User: The target is the dinitrogenase iron-molybdenum cofactor biosynthesis domain-containing protein from Ignavibacterium.

Target sequence: MSTTLSVAFATNDGINTSAHFGRAKYFEVFKVENGEIKSRERREKPDFHSEANHNHQNQEGHQTRHEIIFSLTEDCDYIVAAGMGYGIYDFLSSKGKHPIVTSVKSIDEALSLLIENKLENHTEKLH

Starting minibinder: SAAAILNPGSREYRELRRIIRPILRRRYARARRRGGPPLTEEIFEADFRPMLRALAREAAEEEAQ

Here is the predicted structure of the unmutated complex.
Amino acid sequence: MSTTLSVAFATNDGINTSAHFGRAKYFEVFKVENGEIKSRERREKPDFHSEANHNHQNQEGHQTRHEIIFSLTEDCDYIVAAGMGYGIYDFLSSKGKHPIVTSVKSIDEALSLLIENKLENHTEKLH
Amino acid sequence: SAAAILNPGSREYRELRRIIRPILRRRYARARRRGGPPLTEEIFEADFRPMLRALAREAAEEEAQ
């Protein structure tokens, strides 16, 4: 039996999960097979200064931002950050992705927990 | 900033262009299988400009807060 998992972590340093999904400068992307990391890749992401869901006046801007994020993570099952807005969370979910808001700072630790299906999703932290 | 996003000489503009070009390249490659046009520079600019303006408007709204 072959088990595959792909995950993108929003990050500024490739080491720690970002508390601000939209402001994160990179996705750190892991491909995992049978519990073993097969690849690790850094993808550049635009710094979106706002992910706040309080601005409904620029729907074209929200859609553009979401499509860029989806395109950068299209090959990922999970998208993980330490903080995330409702808008992007709902968008990624609607595309069949599994967004996760974690309290775990270390990407390596969060990945290990995810592989074991033990990484908790703290949706009460959505903003 | 909104001004940096729209300025071809800025780092922010160049980063967006660098990130968005492969995205559009993949979209047009998929559309090609259904008879769509190839991604020429003219078509890239026509698609890129509205995306850039939408992102700049969003940034300008944040700056006004």

Model: Every structure and binding outcome here is predicted, not measured.

User: The first design mutates binder leucine 55 to tyrosine. The leucine, on helix 3, rests against target Phe48, Thr64 and Arg65. Does this weaken binding?

Model: Yes, predicted binding is far weaker, and the binder has no reliable placement on the target. The aromatic ring is probably too bulky for the space leucine fills.

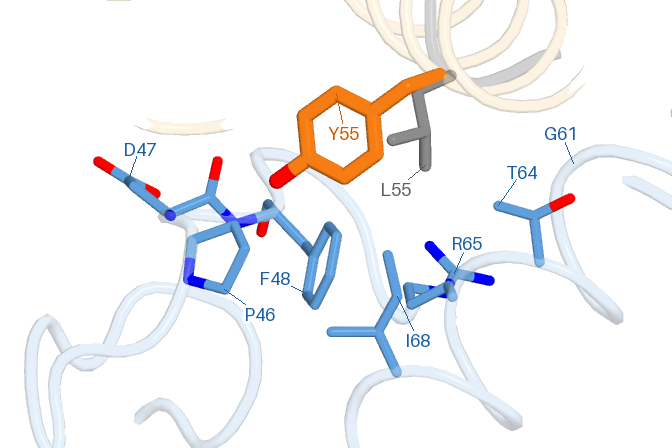
Leucine 55 to tyrosine, overlaid on the parent pose, with the old side chain gray, the new one orange and target residues, including Phe48, Thr64 and Arg65, blue. Here and below, any dashes link polar atoms that lie close in one sampled model; a bond that most other predictions lack is treated as absent in the text.

User: On binder helix 2, Glu12 grazes target His49, and Arg27 grazes target Glu67 and Ser71. Which way does affinity shift with glutamate 12 to leucine plus arginine 27 to tyrosine?

Model: Sharply downward, by prediction, leaving the binding mode uncertain. Losing a positive charge near target Glu67 may contribute, but the two mutations cannot be judged separately.

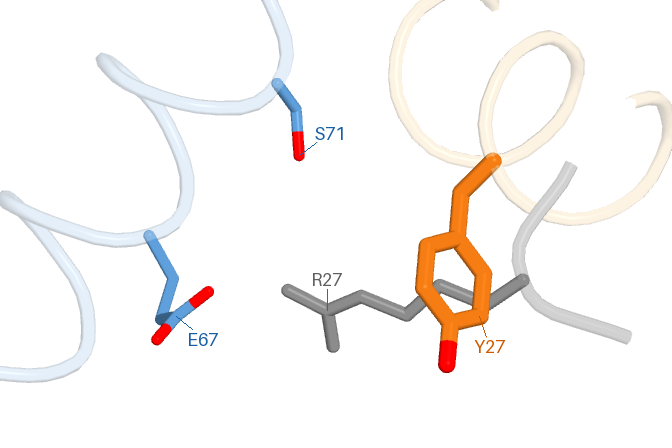
Arginine 27 to tyrosine, with target Glu67 and Ser71.

User: Binder Glu58 touches target Gly61, hydrogen-bonds to His62 and forms a salt bridge with Arg65. How does glutamate 58 to glutamine rank against the parent sequence?

Model: Below it in predicted binding. Glutamine lies against target Gly61 and Arg65 but makes neither polar interaction, and binder Ile19 loses contact with target Leu72. A negative charge seems to matter beside Arg65.

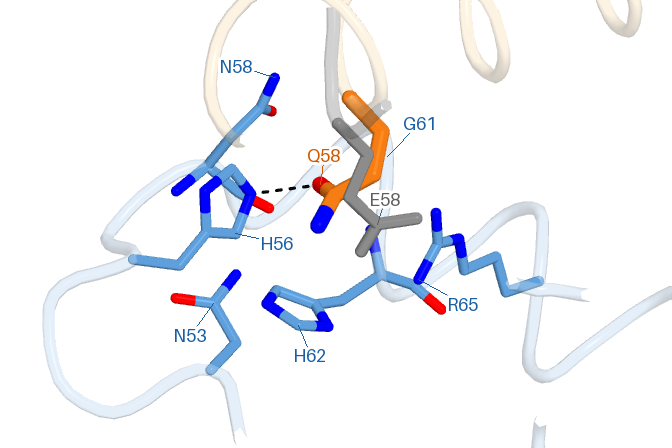
Glutamate 58 to glutamine, with target Gly61, His62 and Arg65.

User: Binder Arg57 forms a salt bridge with target Glu60. Does arginine 57 to histidine weaken binding?

Model: Yes, it is predicted to. Histidine hydrogen-bonds to target Asn58 instead, while binder Glu58 gains packing against target Arg65 and loses its bond to His62. A shorter, mostly neutral side chain probably cannot make up for the lost charge pair.

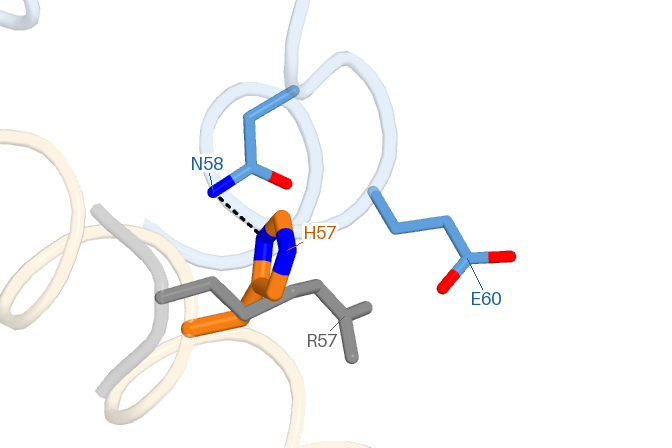
Arginine 57 to histidine, with target Asn58 and Glu60.

User: Binder Arg27 lightly touches target Glu67 and Ser71, and binder Arg30 pairs with target Glu74. Predict the affinity shift for arginine 27 to glutamate with arginine 30 to leucine.

Model: Affinity is expected to drop steeply, and no dependable complex emerges. Together the mutations remove two positive charges and add a negative one opposite acidic target residues, a likely electrostatic mismatch.

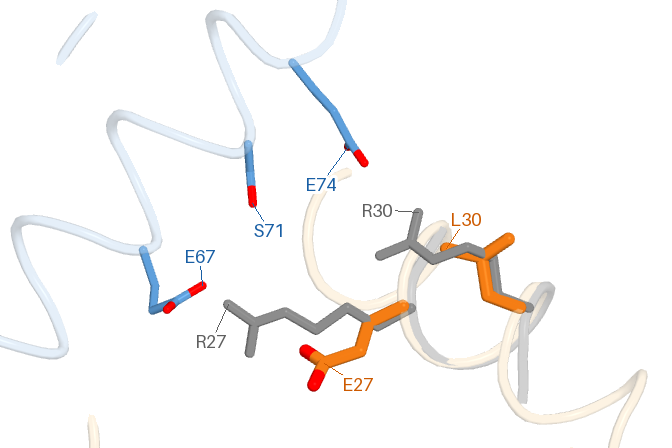
Arginine 27 to glutamate and arginine 30 to leucine, overlaid on the parent pose, with target Glu67, Ser71 and Glu74.

User: Where does binder leucine 55 to alanine rank, changing the side chain that meets target Phe48, Thr64 and Arg65?

Model: Far below the parent sequence in predicted binding, with no clear docking position. Alanine's lone methyl group probably leaves empty the space that leucine occupies.

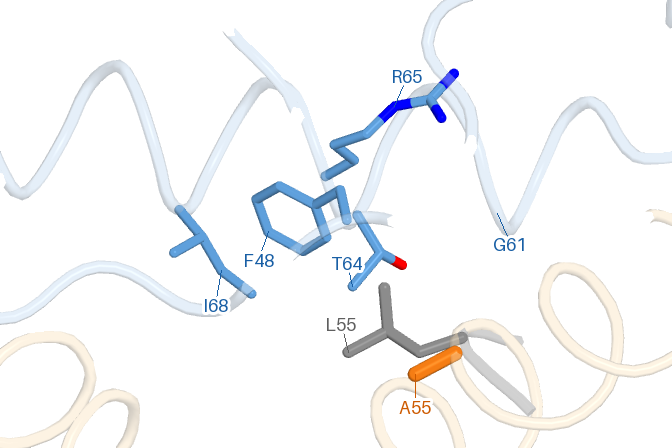
Leucine 55 to alanine, overlaid on the parent pose, with target Phe48, Thr64 and Arg65.

User: Binder Ile19, on helix 2, sits against target Glu44, Lys45, Pro46 and Leu72. Does isoleucine 19 to methionine weaken binding?

Model: Yes, modelled binding is weaker, and the structure is too uncertain to assign new contacts. Both residues are hydrophobic, so the site may prefer isoleucine's compact, branched shape to a long, flexible chain.

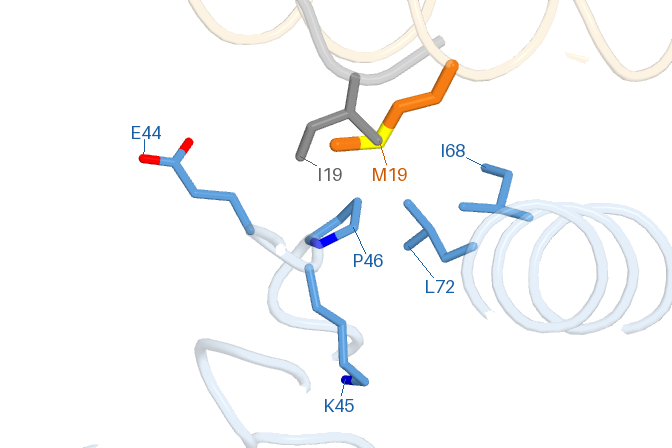
Isoleucine 19 to methionine, with target Pro46, Ile68 and Leu72.

User: Binder Arg18 makes a salt bridge with target Glu44. In which direction does arginine 18 to glutamine move affinity?

Model: Downward, according to the prediction, which offers no trustworthy pose. Neutral glutamine cannot form a salt bridge, suggesting that this charge pair helps hold helix 2 in place.

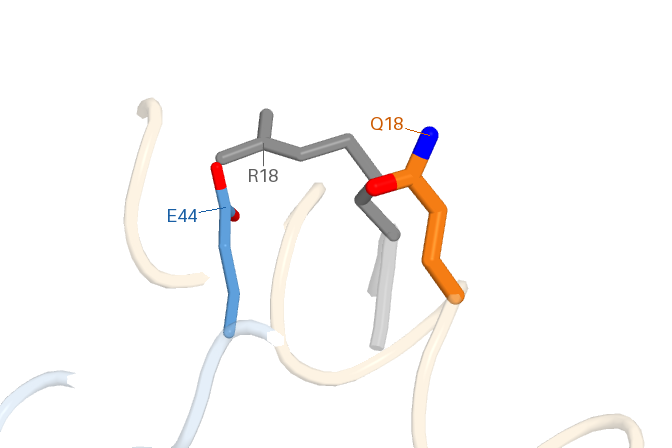
Arginine 18 to glutamine, with target Glu44.

User: How does binder leucine 55 to asparagine compare with the parent sequence, where leucine contacts target Phe48, Thr64 and Arg65?

Model: It ranks far lower in computed binding, and its placement is unresolved. Asparagine is close to leucine in size but polar. Taken with tyrosine and alanine, this suggests the position needs both leucine's size and its hydrophobicity.

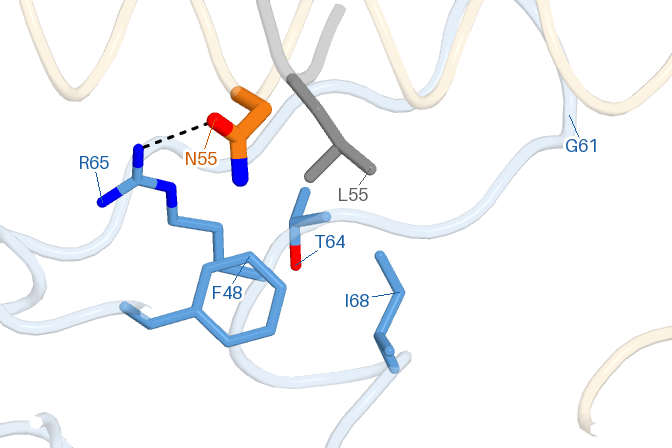
Leucine 55 to asparagine, with target Phe48, Thr64 and Arg65.

User: Binder Glu61, on helix 3, only brushes target Asn55 and Asn58. Does glutamate 61 to serine weaken binding?

Model: No, predicted binding looks about the same. Serine hydrogen-bonds to target Asn55, and binder Glu58 gains packing against target Arg65, but these contacts apparently add little. The mutation is not carried forward.

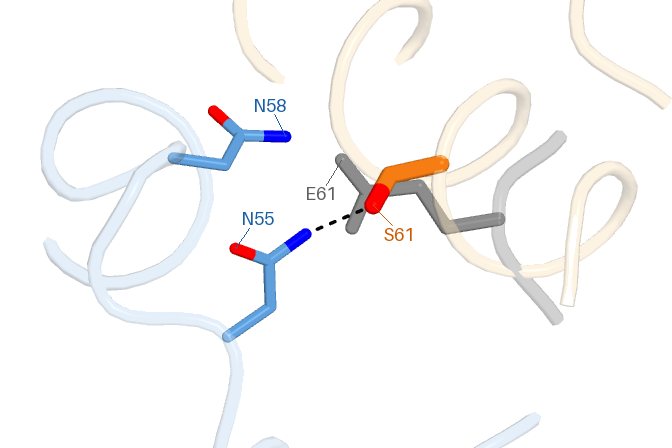
Glutamate 61 to serine, with target Asn55 and Asn58.

User: Predict the affinity shift for binder arginine 27 to lysine, given the arginine's glancing contact with target Glu67 and Ser71.

Model: Predicted affinity falls. Lysine finds no lasting target contact, and binder Ile19 loses target Leu72. Since the charge is preserved, arginine's longer reach or broad guanidinium group may be what counts.

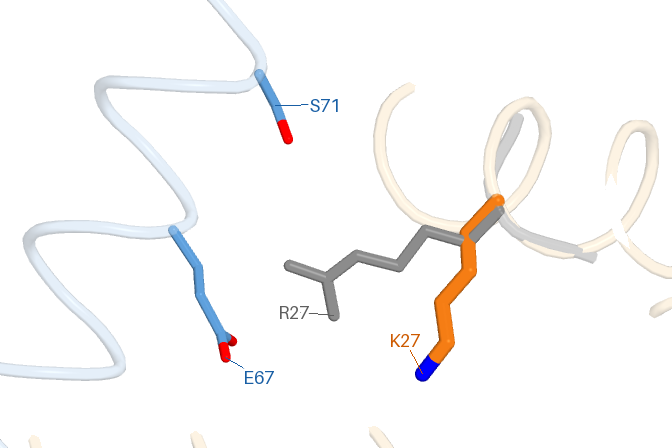
Arginine 27 to lysine, with target Glu67 and Ser71.

User: How does binder glutamate 58 to aspartate rank? The glutamate touches target Gly61, bonds to His62 and pairs with Arg65.

Model: Above the parent sequence in predicted binding, so this design becomes the new parent. Aspartate keeps the Gly61 contact and Arg65 salt bridge, and hydrogen-bonds to target Asn58 in place of His62. Unlike glutamine it retains the charge, and its shorter chain may fit more neatly here.

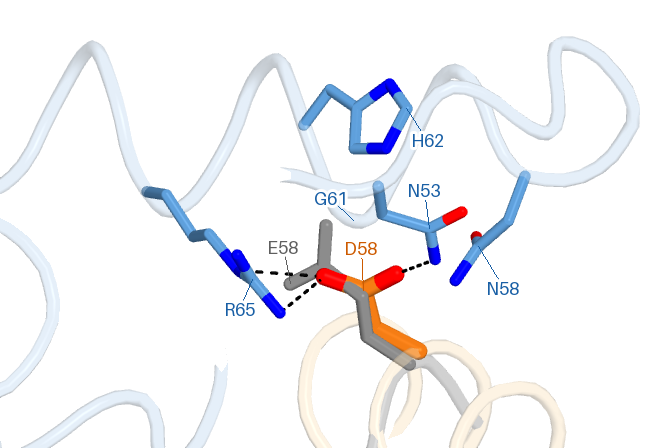
Glutamate 58 to aspartate, with target Asn58, Gly61, His62 and Arg65.

User: The next design combines binder glutamate 15 to methionine and alanine 59 to glutamate. Neither old residue consistently touches the target in the current parent sequence. Does the pair weaken binding?

Model: No, it strengthens predicted binding, and both mutations join the parent sequence. On helix 2, Met15 lies across target Glu44, Lys45 and Pro46. On helix 3, Glu59 rests against target His49, hydrogen-bonds to its backbone and side chain, and forms a salt bridge with Arg65.

Elsewhere, binder Arg11 gains a salt bridge to target Glu44, binder Ile19 trades target Glu44 and Lys45 for Ile68, and binder Ile23 trades target Leu72 for Glu67. Bringing two idle positions into the interface plausibly explains the gain, though neither mutation can be credited alone.

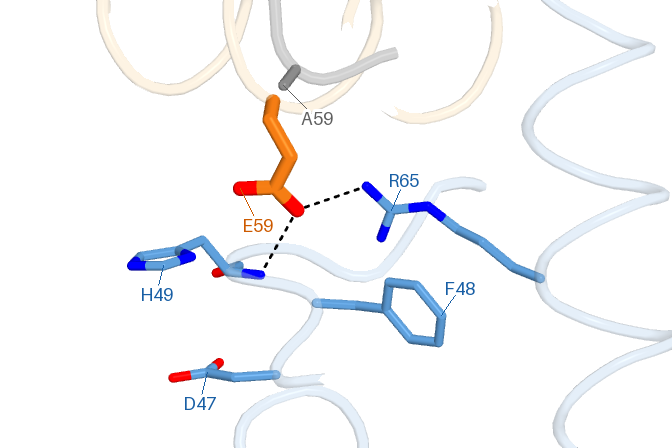
Alanine 59 to glutamate, with target Phe48, His49 and Arg65.

User: Binder Ile19 now touches target Pro46, Ile68 and Leu72, and binder Leu55 touches target Thr64 and Arg65. Which way does affinity go with isoleucine 19 to tyrosine plus leucine 55 to methionine?

Model: Far downward in the prediction, with no convincing bound arrangement. Tyrosine may crowd its site and methionine may fit less snugly than leucine, but either or both could be responsible.

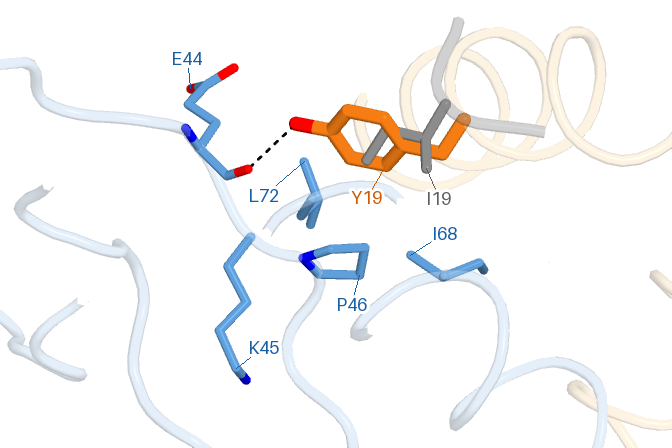
Isoleucine 19 to tyrosine, with target Pro46, Ile68 and Leu72.

User: Binder Arg11 and Arg27 now form salt bridges with target Glu44 and Glu67, respectively. Where does arginine 11 to proline with arginine 27 to aspartate rank?

Model: Far below the parent sequence in modelled binding. Neither new residue holds a target contact, and binder Glu59 loses its bond to the backbone of target His49. Beyond the lost salt bridges, proline may disturb helix 2 and aspartate may repel Glu67, though their separate costs are unknown.

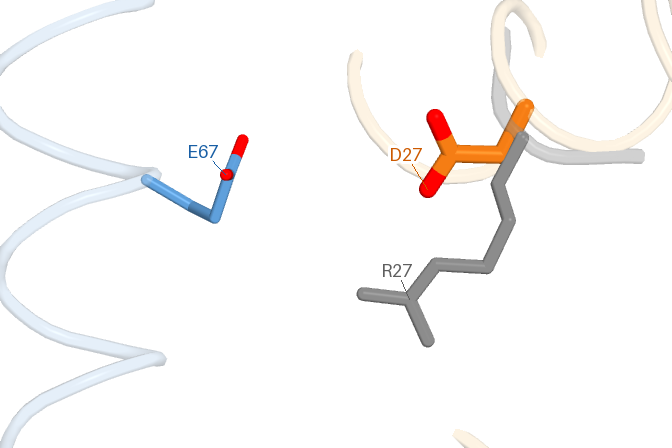
Arginine 27 to aspartate, with target Glu67.

User: Binder Glu62, near the end of helix 3, leans on target Ser50. Does glutamate 62 to alanine weaken binding?

Model: No, binding is expected to strengthen, and the mutation enters the parent sequence. Alanine touches both target His49 and Ser50. Binder Leu55 and Glu59 gain contact with target Phe48, and Glu59 also bonds to the Ser50 backbone, although binder Glu61 loses a hydrogen bond to target Asn55. A small, neutral side chain probably lets this target loop settle against the helix.

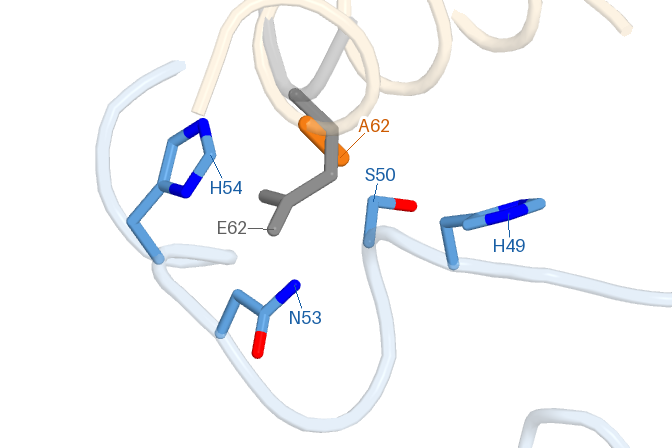
Glutamate 62 to alanine, with target His49, Ser50 and Asn53.

User: Binder Glu59 now contacts target Phe48 and His49 and hydrogen-bonds to the backbones and side chains of His49 and Ser50. Binder Ile20 touches target Ile68. Predict the shift for isoleucine 20 to valine with glutamate 59 to asparagine.

Model: Computed affinity drops. Valine still reaches Ile68, but asparagine keeps only the packing and backbone bond with His49. Binder Asp58 gains contact with target Gly61, and binder Glu63 bonds to target His49. The thinner hydrogen-bond network is a plausible cause, but the smaller valine may also contribute.

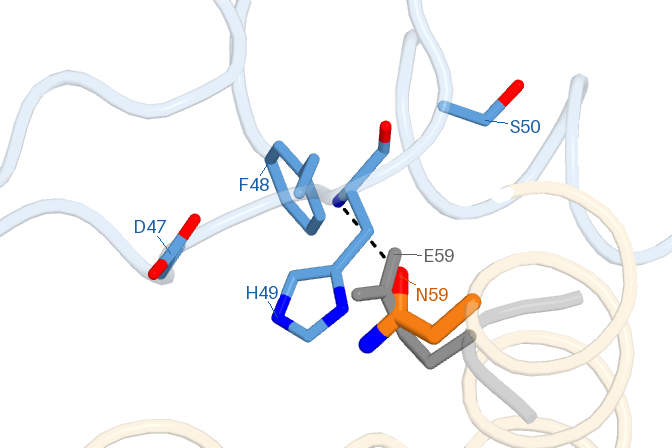
Glutamate 59 to asparagine, with target Phe48, His49 and Ser50.

User: Which design is best overall?

Model: The one carrying glutamate 15 to methionine, glutamate 58 to aspartate, alanine 59 to glutamate and glutamate 62 to alanine. Its predicted binding is far better than the starting design's, and its interface is modelled with confidence.

Final sequence: SAAAILNPGSREYRMLRRIIRPILRRRYARARRRGGPPLTEEIFEADFRPMLRALARDEAEAEAQ

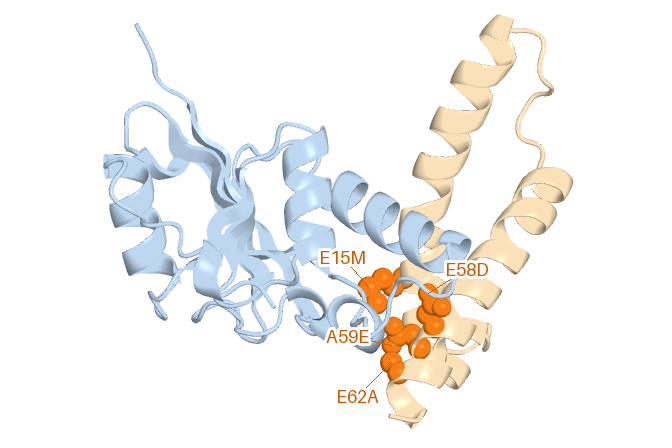
The whole final complex, with the target pale blue, the binder pale orange and the side chains that differ from the start as orange spheres.

User: What does this target want from a binder?

Model: The predictions favor a closely fitted hydrophobic center. Binder Leu55 meets target Phe48, Thr64 and Arg65, while binder Ile19 meets target Pro46, Ile68 and Leu72. Binder Met15, Leu16, Ile20 and Ile23 extend that nonpolar surface along helix 2.

Around the center, they favor complementary charge. On helix 2, Arg11 and Arg18 pair with target Glu44, Arg27 with target Glu67, and Arg26 with target Glu74. On helix 3, arginine is preferred to histidine at 57, and a short acid suits 58, opposite target Arg65. The target loop from Phe48 to Ser50 appears best served by a hydrogen-bonding glutamate at binder position 59 and a small residue at 62, although Glu59 and Met15 are never assessed singly.

The predictions argue against larger, smaller or polar replacements for binder Leu55, methionine and probably tyrosine at 19, and neutralizing position 58. They also disfavor giving up the arginines that face the target's glutamates, even for lysine at 27.